# Designing a minibinder for a Simiduia N-acetyltransferase

The target was a RimJ/RimL family protein N-acetyltransferase from Simiduia.

Target sequence: MALLRTERLELVPLAKAHAPLLLDLFNDPDFLRFVGDKGLRTVAQCEDYIASTAIPAQVQGITNYAVRLRDSDQWLGTCGLLQRPYFDAPDLGYGFLPAGRGLGLAREAARAILSQANIQHWPHLWAMVNLKNLRSRQLLLDLQFKAIAAEAHACPLPNTLVMARSLADQLGQSPV

Starting binder sequence: MLSEEDEEEVEENVRVYLEPMRIARKIVAAIKQVKKEYPPDDPEGKEIIEALLIALDSLKPYYDF

Structure prediction before any mutation:
């Protein structure tokens, strides 16, 4: 497990120490509105989530990250890959607390995730976004995700737009 | 750094994680098959899918939904 660095950010694989961050994020009003309620209300419950879900997914090569500015101890959100039973490859997910919004940080973090060498063996990645979350839909379009028709996927979530992005053309490399 | 005891805990958590995931994937496959076999508004197909979604929801604590 390696941390990722960008111009402004450090992305650190989710670990037990990030449980307070997850508690704040999973109970943030925008997370509750657009993502849903995981029912986690204590640091101990978030520690259990990390141990029972995030770390097992990391062992499978599917890593989600805590995100902070390079010169800060303040965690701003998460960005990374998640594993769902209804997808044949990981999905890109991100969520930021208010202090991490409106600064282009989600885009910067997501580009670092999409550029990782260790994920290029999947032919594509998925994403899910609430139909009413227009800003996140536009970000995913800017990251080359495209809407997927309902008959072409098995996501059971209501009010959700499913998108996918090819990894075969990562980094925007020109034809030789 | 993980100790030997911590490594065993992670391995157990991976096993506990993978079994519900495997079951959930079978339920998802069944939903897809019902969608192929029944017209979209067929009452029998809708009842079967609803039952399968209830089963899938019961596994929600064991996977990242």
């Amino acid at each position: 497990m390696a941390l990722l660095r960008t111009e402004r950010l450090e992305l650190v694989p989710l670990a037990k120490a990030h449980a307070p961050l997850l508690l704040d994020l999973f109970n943030d009003p925008d997370f509750l509105r657009f993502v849903g309620d995981k029912g986690l209300r204590t640091v101990a419950q978030c520690e259990d989530y990390i141990a029972s879900t995030a770390i097992p997914a990391q062992v499978q090569g599917i890593t989600n990250y805590a995100v902070r500015l390079r010169d800060s101890d303040q965690w701003l959100g998460t960005c990374g890959l998640l594993q769902r039973p209804y997808f044949d490859a990981p999905d890109l997910g991100y969520g930021f607390l208010p202090a991490g919004r409106g600064l282009g940080l989600a885009r910067e973090a997501a580009r670092a995730i999409l550029s990782q060498a260790n994920i290029q063996h999947w032919p594509h990645l998925w994403a899910m976004v609430n139909l009413k979350n227009l800003r996140s839909r536009q970000l995913l379009l800017d990251l080359q995700f495209k809407a997927i028709a309902a008959e072409a996927h098995a996501c059971p979530l209501p009010n959700t737009l499913v998108m996918a992005r090819s990894l075969a053309d990562q980094l925007g490399q020109s034809p030789v | 750094m993980l100790s030997e005891e911590d490594e065993e805990e992670v391995e157990e958590n991976v096993r506990v994680y993978l079994e519900p995931m495997r079951i959930a994937r079978k339920i998802v496959a069944a939903i897809k098959q019902v969608k192929k076999e029944y017209p979209p508004d067929d009452p029998e197909g809708k009842e079967i899918i609803e039952a399968l979604l209830i089963a899938l929801d019961s596994l929600k604590p064991y996977y990242d939904f």

Nothing was measured at the bench; all structures and effects on binding are computed predictions.

## The binder's two ends and first helix

The first design combined E4G and E5F in the binder's N-terminal loop with E11S and K35R in its first helix. None of the original residues touched the target consistently. The result was a better predicted binder and became the incumbent.

Phe5 settled against the target's Lys16, Ile50, Ala51 and Ile55, while binder Ser3 gained a backbone hydrogen bond with Lys16. Arg35 hydrogen-bonded to the backbone of target Glu151 and His153. Gly4 only grazed Lys16, and Ser11 stayed clear. Burying an aromatic ring and pairing a guanidinium with backbone carbonyls could both have helped.

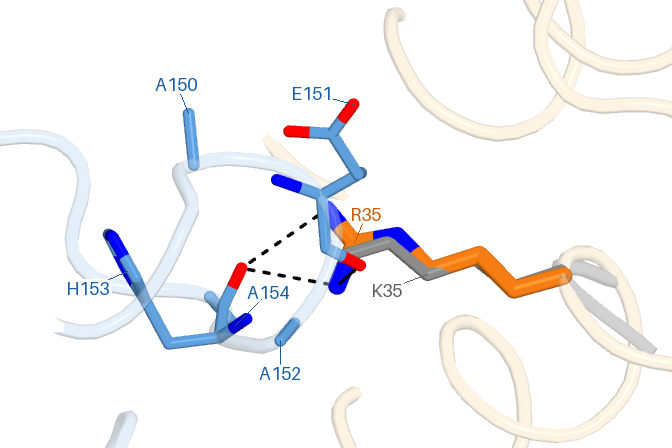
K35R near target Glu151 and His153, with the old binder overlaid on the new pose (old side chain gray, new orange, target blue). Dashes in these pictures mark polar contacts in a single prediction; the text follows the consensus of the predictions, so the two can differ.

Next came V14Y and F65L. Val14, in the first helix, had rested on target Pro56 and Val59, and the C-terminal Phe65 on Pro85, Tyr86, Pro156 and Leu157. Together they were expected to reduce affinity sharply. The complex could not be modelled reliably, so crowding by tyrosine and loss of the terminal ring were only possible explanations.

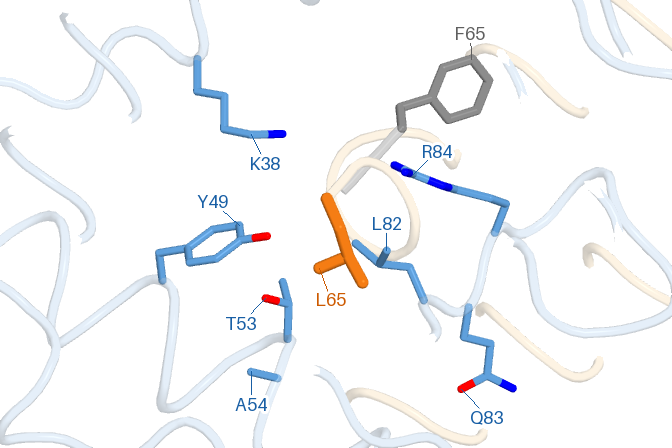
F65L overlaid on the earlier pose, near target Tyr49, Thr53 and Arg84.

## The helices and the target's Pro156 loop

I23L changed a first-helix residue with no lasting target contact, and L53F changed a second-helix residue that only brushed target Ala154. This pair was expected to enhance affinity and was carried forward. Phe53 lay against Ala154 and Pro156, while Leu23 remained out of contact. Aromatic rings pair well with proline, making Phe53 the likelier contributor, although neither mutation was tried alone.

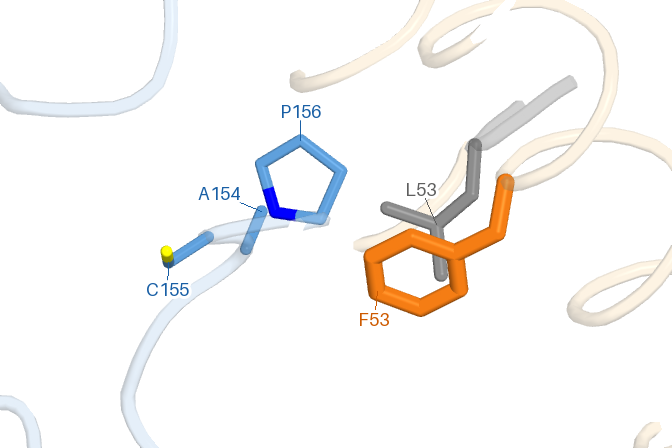
L53F beside target Ala154, Cys155 and Pro156.

D57E lengthened a second-helix side chain that had made no regular contact. It gave a better predicted binder, the new incumbent. Glu57 reached target Pro156, and binder Arg35 added a hydrogen bond to the backbone of Ala150. Since the charge was unchanged, the extra methylene probably supplied useful reach.

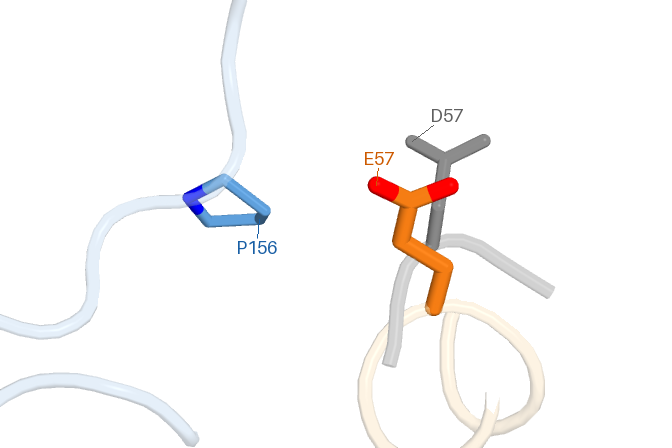
D57E next to target Pro156.

## The terminal loops

S3G removed the side chain of binder Ser3, which had touched target Ile55 and made a backbone hydrogen bond with Lys16. Predicted affinity was essentially unchanged, and the incumbent stayed. Glycine kept that bond, which needs no side chain, and binder Leu2 moved against Ile55, perhaps compensating for the serine.

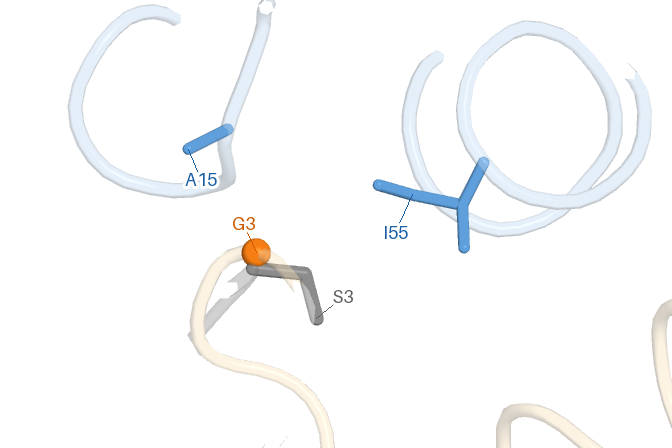
S3G with target Ala15 and Ile55.

The following design carried G4A, F5V, Y62F and F65Y. Gly4 had skimmed target Lys16, Phe5 had covered the patch around Ile50, Tyr62 had lightly touched Ser52 and Thr53, and Phe65 had lain on Pro85, Tyr86 and Pro156. It was a much poorer predicted binder.

Ala4, Val5 and Phe62 all lacked stable contacts, and binder Ser3 lost its hold. Tyr65 left the prolines, hydrogen-bonding instead with target Asp37 and Arg84. Both ends had given up nonpolar contacts, but no single mutation could be blamed.

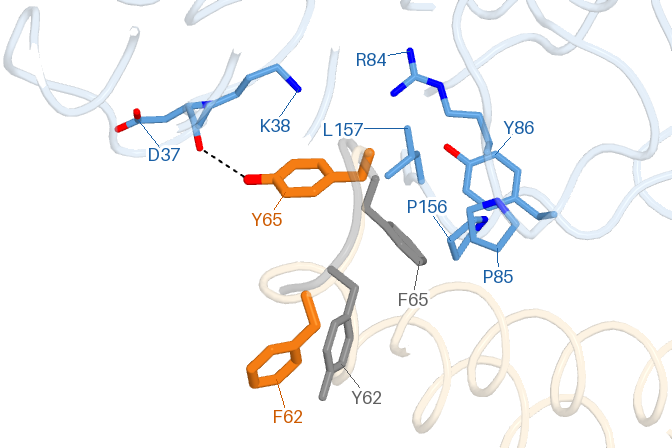
F65Y and Y62F with target Asp37, Arg84, Pro85, Tyr86 and Pro156.

## The helices along the interface

G4E, S11E, R35K and F53L restored starting residues. Gly4 had been marginal and Ser11 out of contact, whereas Arg35 had bonded to the backbone of target Ala150, Glu151 and His153, and Phe53 had covered Ala154 and Pro156. A large reduction in affinity was expected.

Glu4 gained a hydrogen bond to target Lys16, but Lys35 lost arginine's bonds, Leu53 kept only Pro156, and binder Val28 and Glu57 disengaged. A weaker grip on this target loop was the likely cause, as lysine cannot span backbone carbonyls as readily as arginine.

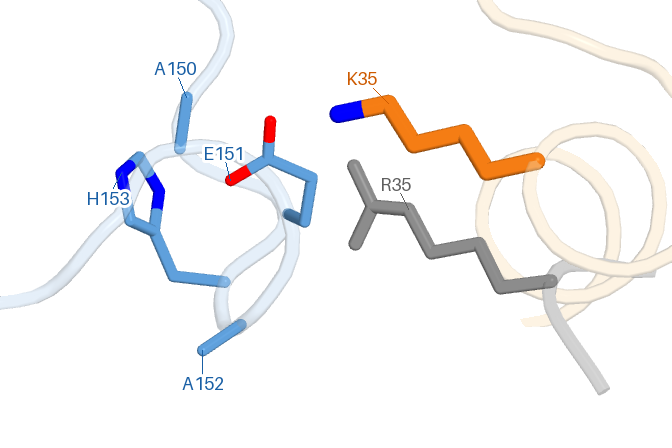
R35K beside target Ala150, Glu151, Ala152 and His153.

K60I replaced a second-helix lysine that had no persistent target partner. This, too, made a far poorer predicted binder. Ile60 reached target Pro85, but binder Ala24 lost that same proline, Glu57 left Pro156, and Arg35 lost its bond to Glu151. The branched side chain may have gained its contact by displacing others.

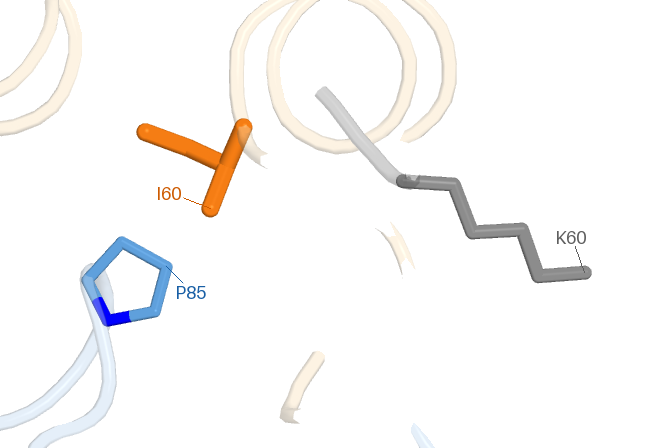
K60I near target Pro85, with the old binder overlaid on the new pose.

V14W put tryptophan where valine had fitted against target Pro56 and Val59. Affinity was expected to fall steeply, and no trustworthy arrangement of the complex emerged. Alongside the earlier tyrosine design, this suggested that the site had too little room for a large aromatic ring.

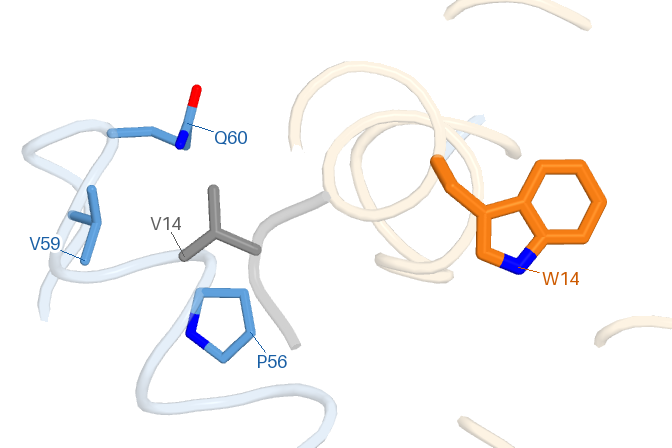
V14W overlaid on the earlier pose, by target Pro56, Val59 and Gln60.

## The second helix and C-terminal loop

Another design paired F53L with D64G. Phe53 had contacted target Ala154 and Pro156, while Asp64 had formed salt bridges with Lys38 and Arg84 and a hydrogen bond with Tyr49. The pair yielded a far poorer predicted binder. Leu53 hardly reached Pro156, and Gly64 lost the salt bridges and hydrogen bonds. Either the smaller nonpolar surface or the missing charge could have been costly.

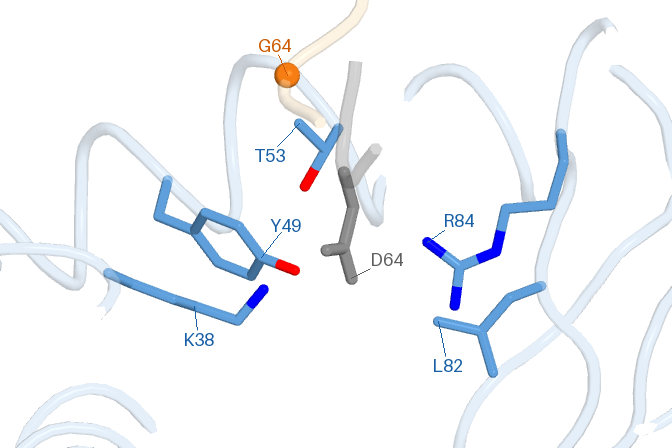
D64G with target Lys38, Tyr49 and Arg84.

K46Q neutralized a second-helix lysine that sat away from the target. Expected affinity stayed about level, and the mutation was not kept. Gln46 made no contact either, so this charge apparently mattered little.

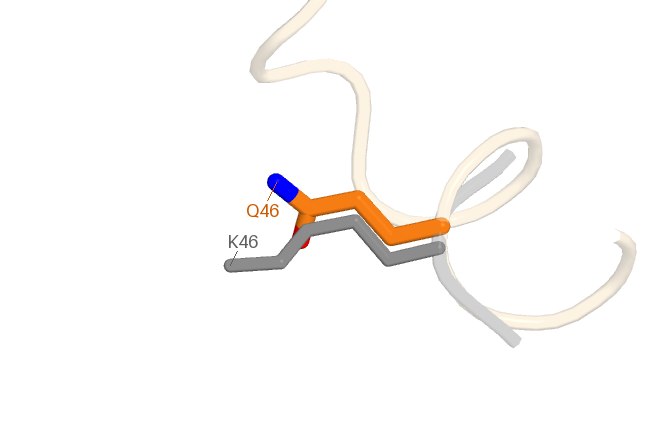
K46Q, with no target residue near enough to draw.

D64N swapped an amide for the carboxylate that had engaged target Lys38, Arg84 and Tyr49. On its own, it was expected to reduce affinity greatly. Asn64 touched only Thr53, and neighboring Phe65 lost Pro85 and its backbone bond to Tyr86. Asparagine nearly matches aspartate in shape, so the negative charge was probably what secured the tail.

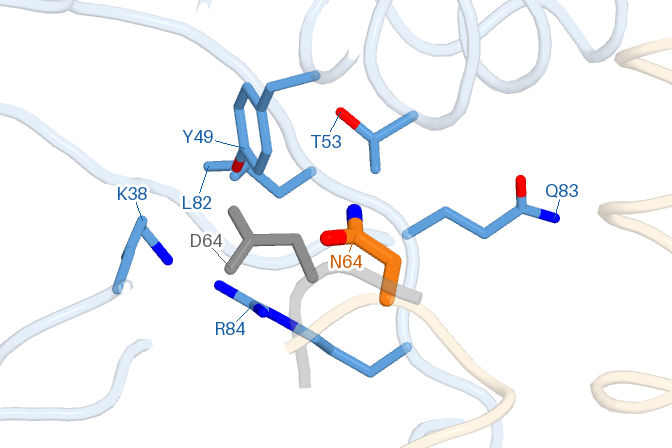
D64N among target Lys38, Tyr49, Thr53 and Arg84.

## The N-terminal loop and more distant sites

F5E returned glutamate to the position where phenylalanine had met target Lys16, Ile50, Ala51 and Ile55. The design was a much poorer predicted binder. Glu5 found no partner, and binder Ser3 let go of Lys16 and Ile55. The ring seemed to anchor the whole loop on a largely nonpolar patch, which neither glutamate nor the smaller valine had engaged.

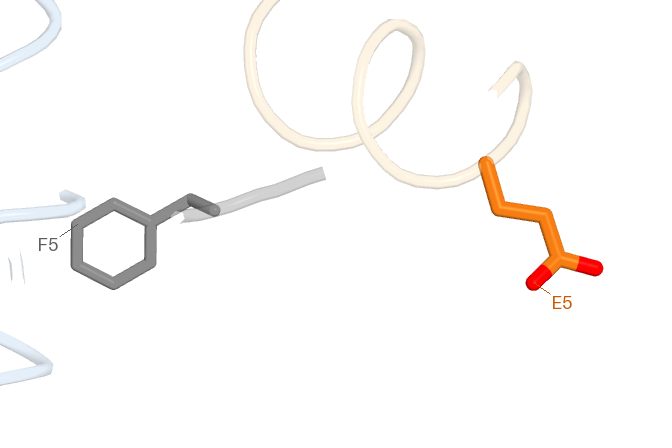
F5E, with the old binder overlaid on the new pose and no target residue close enough to draw.

L2V, S3W, R35N and F53Y were then made together. Leu2 had grazed target Ala15, Ser3 had held Lys16 and Ile55, Arg35 had bonded to the backbone around Glu151, and Phe53 had rested on Ala154 and Pro156. The combination was expected to reduce affinity severely. With no dependable model of the complex, contacts could not explain why.

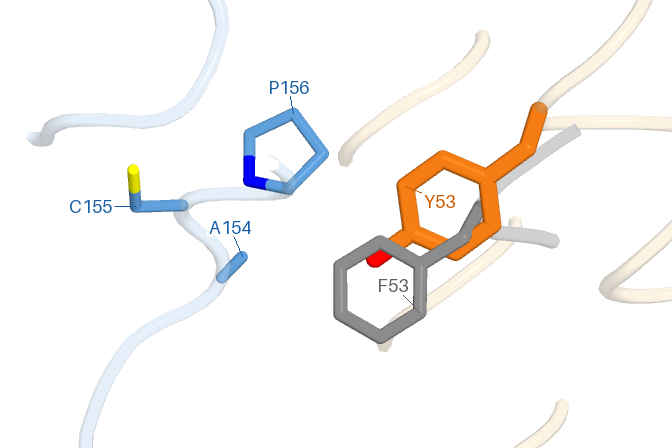
F53Y near target Ala154, Cys155 and Pro156.

M1S and F65L altered the binder's terminal residues. Met1 had been free of the target, while Phe65 had touched Pro85, Tyr86 and Pro156. The outcome was a far poorer predicted binder. Ser1 remained free, and Leu65 kept only its contact with Tyr86, losing both prolines and the backbone hydrogen bond. Leucine probably lacked the flat surface to span this site, though M1S was not separately tested.

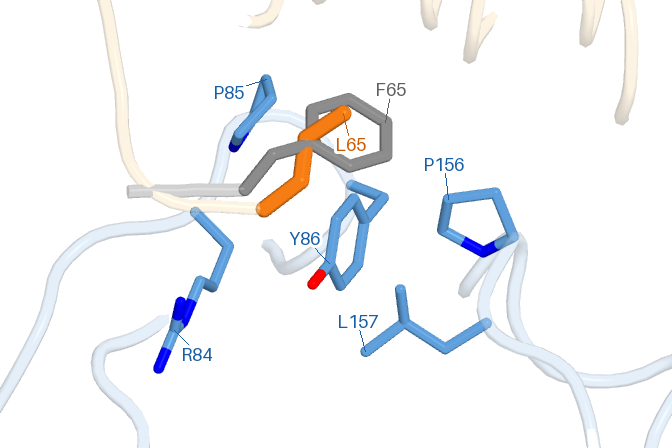
F65L with target Pro85, Tyr86 and Pro156.

## The whole interface

The best design was the incumbent established by D57E, which also carried E4G, E5F, E11S, I23L, K35R and L53F. It was a far better predicted binder than the start, with a confidently modelled interface.

Final binder sequence: MLSGFDEEEVSENVRVYLEPMRLARKIVAAIKQVRKEYPPDDPEGKEIIEALFIALESLKPYYDF

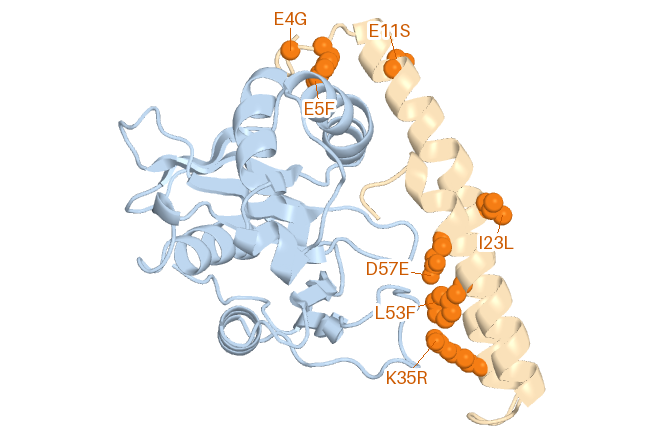
The final complex, with the target pale blue, the binder pale orange and side chains differing from the start as orange spheres.

The predictions favored a binder anchored at both ends. The clearest preferences were phenylalanine at binder position 5, against the target's Ile50 and Ile55, and aspartate at 64, paired with Lys38 and Arg84. Between them, compact Val14 suited target Pro56 and Val59. Binder Tyr17 and Met21 also lined the interface near Gln83 but were never varied.

Along the target's Ala150 to Pro156 loop, the models preferred the longer glutamate at binder position 57. They also supported arginine at 35 for backbone hydrogen bonds, and phenylalanine at 53 and 65 against target prolines, though only through combined mutations.

The predictions argued against bulky aromatics at 14, a neutral residue at 64, isoleucine at 60, and giving up phenylalanine at 5 or, less certainly, 53 and 65. A new contact was worth little when established ones were lost with it.